Side-chain edits to a nanobody against a YPEB domain protein

The target is the peptidase propeptide and YPEB domain-containing protein from Hyphomicrobiales, or possibly one domain of it: MVTLRISAVLFATALALSGTGTALAQGCLSPGEARQAVQNGEAISLSQVRGNLPGDVVSAQLCHGGGGLVYVVNVLGAGGKVERLQIDARSGAIAGR

The starting binder is a nanobody of 121 residues: EVQLVESGGGLVQAGGSLRLSCAASGFTFSDSGMDWYRQAPGKQRVVVASIESDGTTDYSNSVKGRFTISRDNAKNTVYLQMNSLKPEDTAVYYCAANVYNSITNILYFYWGQGTQVTVSS

Predicted starting complex, target first:
Amino acid sequence: MVTLRISAVLFATALALSGTGTALAQGCLSPGEARQAVQNGEAISLSQVRGNLPGDVVSAQLCHGGGGLVYVVNVLGAGGKVERLQIDARSGAIAGR
Amino acid sequence: EVQLVESGGGLVQAGGSLRLSCAASGFTFSDSGMDWYRQAPGKQRVVVASIESDGTTDYSNSVKGRFTISRDNAKNTVYLQMNSLKPEDTAVYYCAANVYNSITNILYFYWGQGTQVTVSS
């Protein structure tokens, strides 16, 4: 059956990949804080960021970085490879991995 | 297991209306944001409407005033009412769920299989 069940759920579980960028949990905003940061102009919306990324966003988090807020996103590329990106939340520019 | 099942697509003449539905299960629907995306032939998939858990909505400029996103938390269902349809609205429409992991505060995105909407002139 097609259900796909999002066996893609498998994709979701693959999202628990531990990466070398291990500081993600510290200094990251809750959902409410992230919404407020967008309303206050401290970050552009995730919707604006997604339009410029190469592929579908699989996960995202807004965190404090050294120069302000940073989106940490995982993107599924055309080859089925998940790639982690850090995006400056004010400019939308890719700032790192 | 997160499941999202879209329905309501079909063929409609320009100027007509369609209502898409997305039935959701496997997560706490009332705490999650929901989106509708579309992908036109040969184009990248893009978001057209979003609704947050608190009911706040947002729309792309191309659909603002014509499309209305809504949710029914009792039925775990999100809807897209599409009015004044144009041939350029022809696309596969996807439902997406934005689900937070409460421990890590990571927002995960889940996608349905899509439903075809075709608008003929």

The site centers on a target strand running from Asp56 to Gln61, flanked by the helical residues Pro31, Leu46, Ser47 and Arg50. The binder's third complementarity-determining region (CDR3) lies along this strand, with Leu107 and Phe109 pairing backbone to backbone with target Ala60 and Val58. Binder Asp35 and Tyr37 engage target Arg50, and binder Arg45 and Trp111 meet target Asp56.

All structures and binding outcomes here are predictions from modeled complexes, not measurements. Residues are numbered sequentially along each chain, without an antibody numbering scheme. Each round edits the running best, initially the starting binder, and is judged against it.

Round 1 makes the edit Glu52→Gln in CDR2, where the glutamate has no stable contact with the target. By the model's reckoning, the variant is a much weaker binder than the running best. It has no reliable bound pose, and the edit is dropped. Glutamine keeps the size but removes the charge, so a longer-range attraction to the target may be lost, although direct contacts offer no explanation.

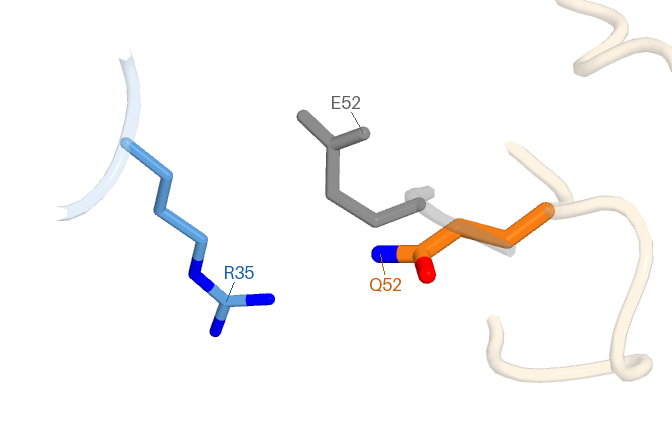
Binder Glu52→Gln is shown with target Arg35, with the old side chain in gray, the new one in orange and the target in blue. Each close-up shows one of several predicted models, with close polar atoms joined by dashes; only those that persist from model to model count as bonds in the text.

Round 2 tries Ile106→Phe in CDR3, where the isoleucine grazes target Ser59, Ala60 and Gln61. In this binder, the edit is predicted to reduce binding. The model cannot place the variant with confidence, perhaps because a rigid aromatic ring is too bulky to lie beside the strand. Ile106 stays.

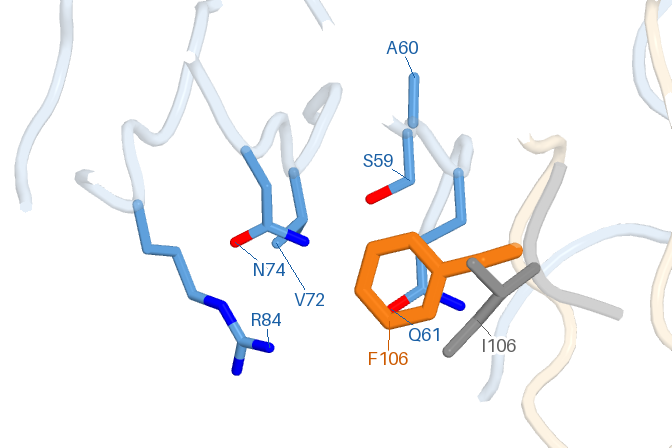
Binder Ile106→Phe is shown with target Ser59, Ala60, Gln61, Val72, Asn74 and Arg84.

Round 3 tests Tyr110→Asn, at a CDR3 position with no lasting target contact. The model estimates that the edit boosts binding, and the variant becomes the running best. Asparagine makes no lasting contact either, so the effect is presumably indirect. A smaller residue here may help its neighbors, binder Phe109 and Trp111, settle against the target.

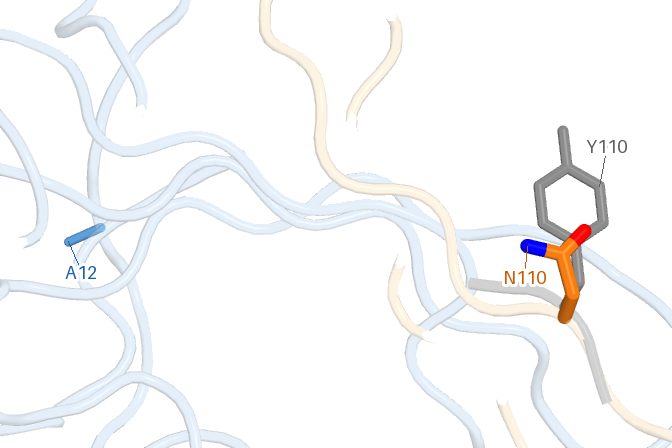
Binder Tyr110→Asn is shown with target Ala12.

Round 4 introduces Tyr100→Met in CDR3, replacing a ring that rests against target Pro31. The methionine variant is computed to be a far weaker binder than the running best. No convincing complex emerges, and Tyr100 is retained. Aromatic rings stack well on proline, and a flexible methionine probably cannot supply the same flat surface.

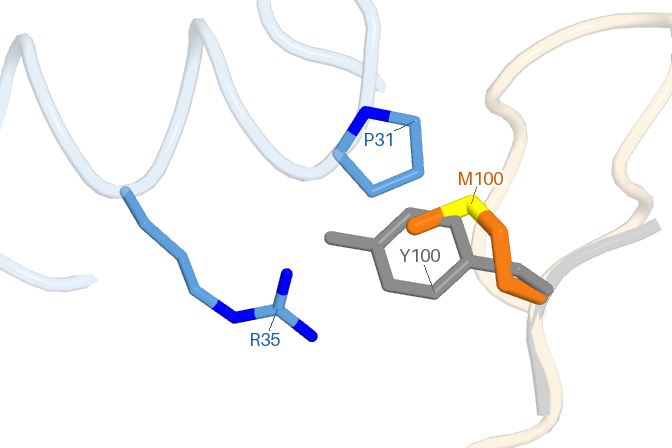
Binder Tyr100→Met, laid onto the earlier design's pose, is shown with target Pro31 and Arg35.

Round 5 makes the edit Asp58→Gly in the binder's CDR2, where the aspartate lightly touches target Ser47. In this binder, the edit is expected to reduce binding sharply. The bound position becomes uncertain. Glycine removes a polar side chain and loosens the backbone, and either change could be responsible. The aspartate stays.

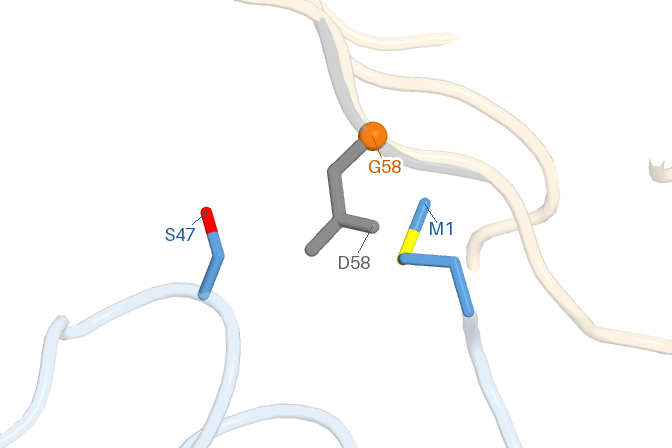
Binder Asp58→Gly, laid onto the earlier design's pose, is shown with target Met1 and Ser47.

Round 6 replaces the same aspartate beside target Ser47, this time with Asp58→Thr. The model estimates that this greatly diminishes binding, and the edit is discarded. Again there is no dependable pose. Since threonine does not loosen the backbone, the two results together suggest that the carboxylate itself matters, as a charge or as a hydrogen-bond acceptor.

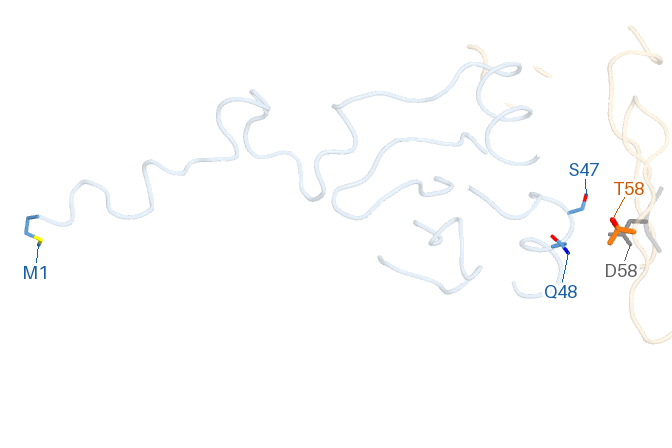
Binder Asp58→Thr is shown with target Met1, Ser47 and Gln48.

Round 7 tries Asn105→Asp in CDR3, where the asparagine lies against target Pro31. By the model's reckoning, the variant binds far more weakly than the running best. It cannot be placed reliably, and Asn105 is kept. The two side chains are nearly the same shape, so the likely cost is partly burying a charge or losing the amide as a hydrogen-bond donor.

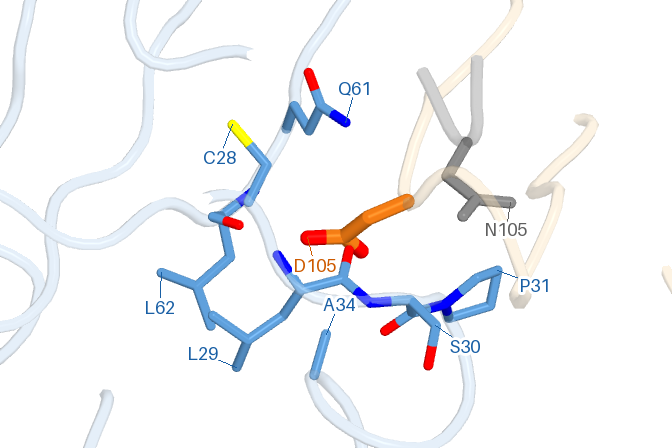
Binder Asn105→Asp, laid onto the earlier design's pose, is shown with target residues including Cys28, Ser30, Pro31 and Gln61.

Round 8 tests Tyr59→Thr in the binder's CDR2, where the tyrosine makes no consistent contact with the target. In this binder, the edit leaves predicted binding about the same. Threonine also stays clear of the target, which suggests that the ring contributes little here. With no clear gain, the running best keeps its tyrosine.

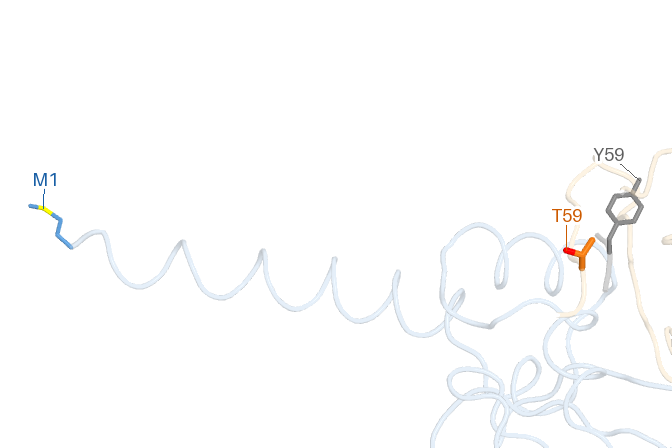
Binder Tyr59→Thr is shown with target Met1.

Round 9 introduces Thr104→Glu in CDR3, where the threonine makes a backbone hydrogen bond to target Gln61. The model estimates that the edit diminishes binding, so Thr104 remains. Glutamate only brushes Gln61, while binder Asn105 gains a hydrogen bond to the backbone of target Cys28. The loop may have shifted, with the new bond failing to make up for the old one.

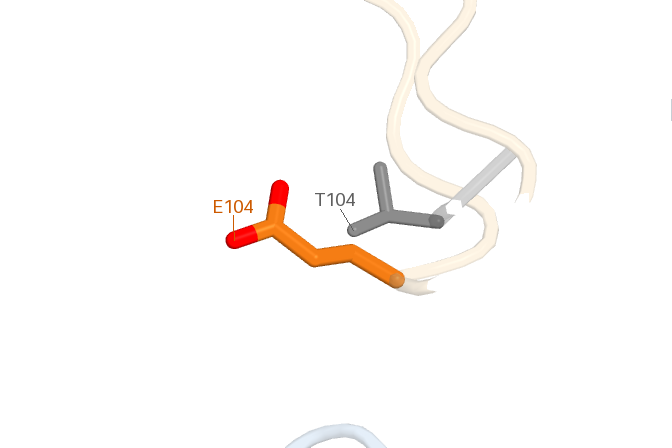
Binder Thr104→Glu is shown, with no target residue close enough to draw.

Round 10 makes the edit Phe109→Tyr in CDR3. Besides pairing with the target backbone, this phenylalanine nestles among target Leu46, Arg50, Val57, Val58 and Ser59. The tyrosine variant is predicted to be a much weaker binder than the running best. It yields no trustworthy pose and is set aside. Tyrosine adds only a hydroxyl, so this largely nonpolar pocket probably lacks either the room or a hydrogen-bond partner for it.

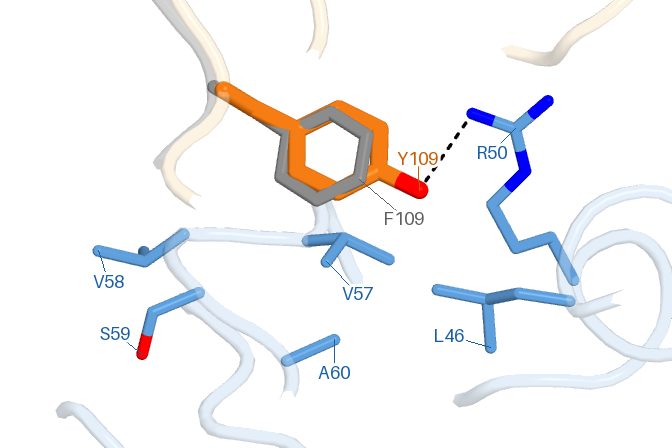
Binder Phe109→Tyr is shown with target Leu46, Arg50 and Val57 through Ala60.

Round 11 tries Asn98→Ser in CDR3, where the asparagine just reaches target Arg50. In this binder, the edit boosts modeled binding, and Ser98 joins Asn110 in the running best. Serine has no stable target contact, and binder Phe109 loses its packing against target Ser59. These contacts do not explain the gain, though asparagine may simply fit poorly at this point in the loop.

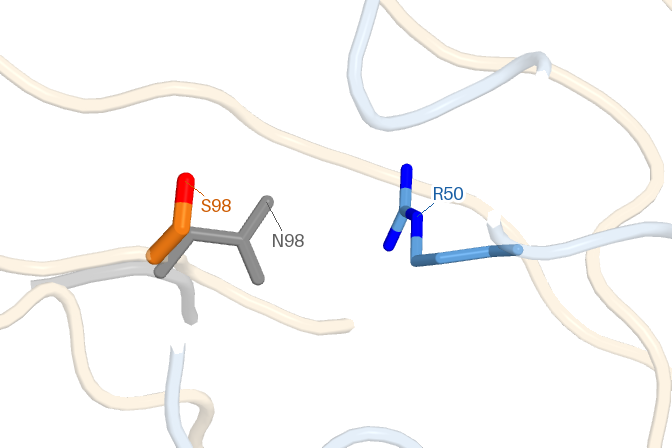
Binder Asn98→Ser is shown with target Arg50.

Round 12 tests Asn110→Tyr, restoring the starting residue now that Ser98 is present. The asparagine has no persistent contact with the target. The model estimates that the edit greatly diminishes binding, and Asn110 is kept. The variant has no well-defined pose. As in round 3, asparagine outranks tyrosine, plausibly through an effect on the shape of CDR3.

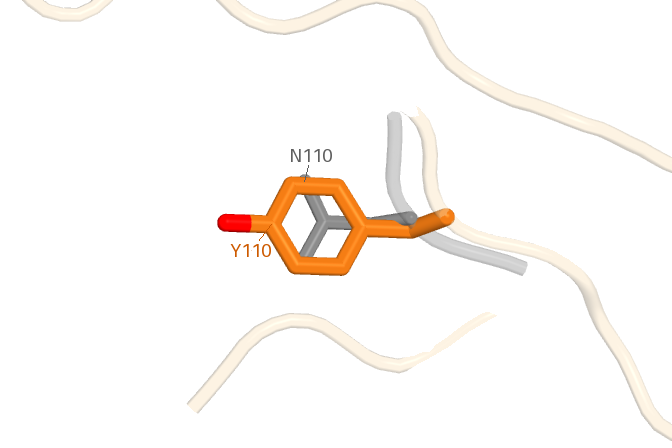
Binder Asn110→Tyr is shown, with no target residue near enough to draw.

Round 13 introduces Ser98→Gln, replacing a serine that does not engage the target. By the model's reckoning, the variant is a stronger binder than the running best, and it takes that place. Glutamine makes glancing contact with target Arg50. So did asparagine, which ranks below serine, so this contact alone cannot explain the order. The longer side chain may let the amide sit with less strain.

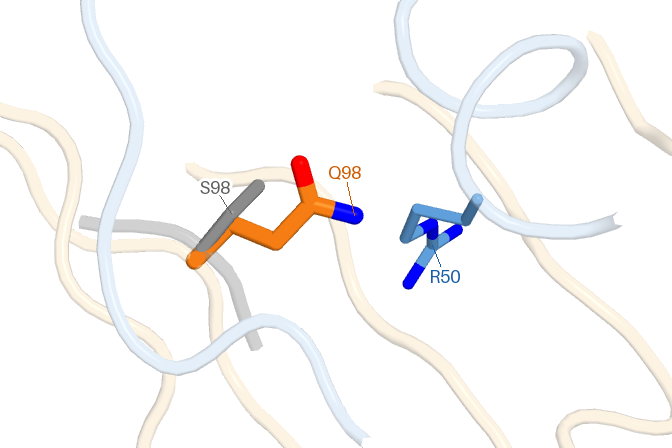
Binder Ser98→Gln is shown with target Arg50.

Round 14 makes the edit Phe109→Arg, where the ring now sits against target Leu46, Arg50, Val57 and Val58. In this binder, the edit is predicted to reduce binding severely. The model finds no convincing placement, and Phe109 stays. Arginine would bring a positive charge into a nonpolar pocket beside target Arg50, probably adding repulsion to the cost of shedding water.

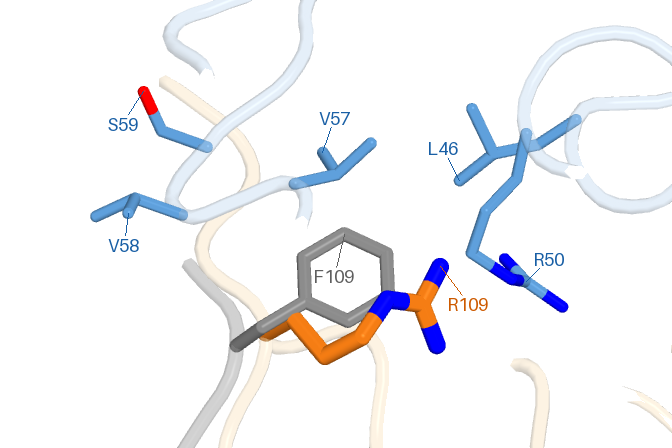
Binder Phe109→Arg is shown with target Leu46, Arg50, Val57, Val58 and Ser59.

Round 15 tries Phe109→Leu, exchanging the ring in that same pocket for a branched aliphatic group. The model estimates that binding is greatly diminished, and the edit is dropped. Leucine keeps the backbone bond to target Val58 but packs only against Val57, and binder Trp111 loses its own packing against target Val58. Hydrophobicity alone seems insufficient, as the pocket appears to need the reach and flat face of a phenyl ring.

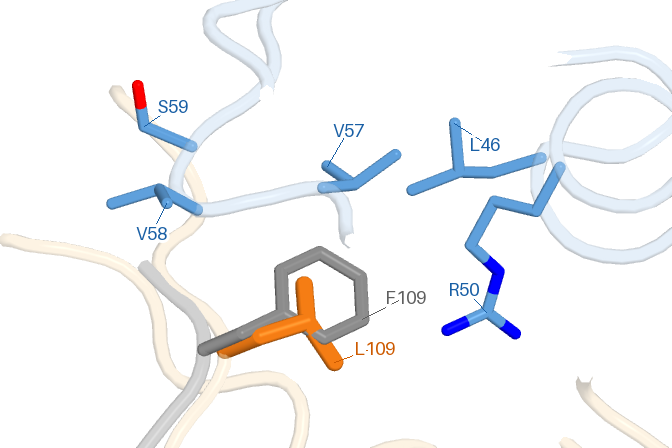
Binder Phe109→Leu is shown with target Leu46, Arg50, Val57, Val58 and Ser59.

Round 16 tests Leu107→Asp in CDR3, where the leucine's backbone pairs with that of target Ala60. The aspartate variant is computed to be a far weaker binder than the running best. Its pose is unresolved, and Leu107 is retained. Even a backbone bond can depend on the side chain: aspartate is a poor strand former, and its charge probably sits badly near target Leu46 and Ala60.

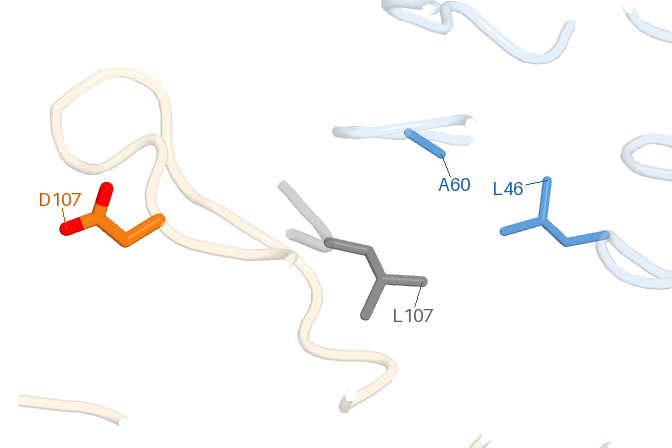
Binder Leu107→Asp, laid onto the earlier design's pose, is shown with target Leu46 and Ala60.

The best design of the series is the round 13 variant, carrying Asn98→Gln + Tyr110→Asn: EVQLVESGGGLVQAGGSLRLSCAASGFTFSDSGMDWYRQAPGKQRVVVASIESDGTTDYSNSVKGRFTISRDNAKNTVYLQMNSLKPEDTAVYYCAAQVYNSITNILYFNWGQGTQVTVSS

It is predicted to bind far better than the starting binder, and its interface is modeled with moderate confidence.

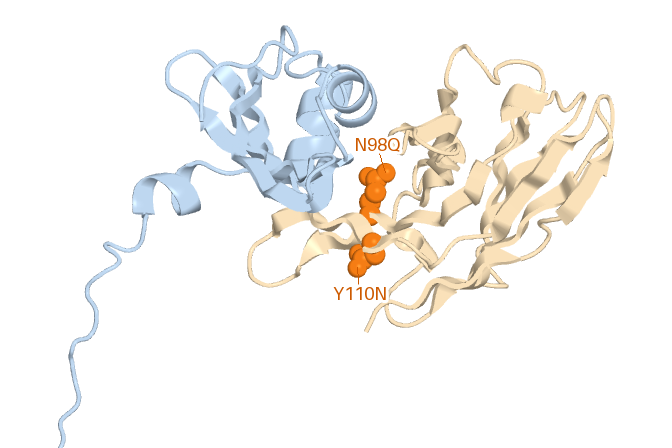
The whole final complex is shown with the target in pale blue, the binder in pale orange and the side chains from Asn98→Gln + Tyr110→Asn as orange spheres.

Against this target, the predictions favor a CDR3 that pairs with the exposed strand through binder positions 107 and 109. Position 109 calls for phenylalanine against target Leu46, Arg50, Val57 and Val58, since tyrosine, leucine and arginine all fare far worse. Leucine suits position 107, isoleucine 106 and threonine 104, while aromatic Tyr100 and neutral Asn105 cover target Pro31. Binder Tyr108 and Trp111 add packing along the strand, although neither is tested by an edit.

Around this core, the modeled interface is polar. Target Arg50 forms a salt bridge with binder Asp35 and hydrogen bonds with binder Tyr37 and Ser50, and target Asp56 forms a salt bridge with binder Arg45, all likewise untested. The predictions favor keeping acidic side chains at binder Glu52 and Asp58, the latter hydrogen-bonded to target Ser47 in the final design. They also favor glutamine at binder position 98 and asparagine at 110 despite little direct contact, and they tolerate threonine at 59. They argue against acidic residues at binder positions 104, 105 and 107, and against the bulky rings tried at 106 and 110.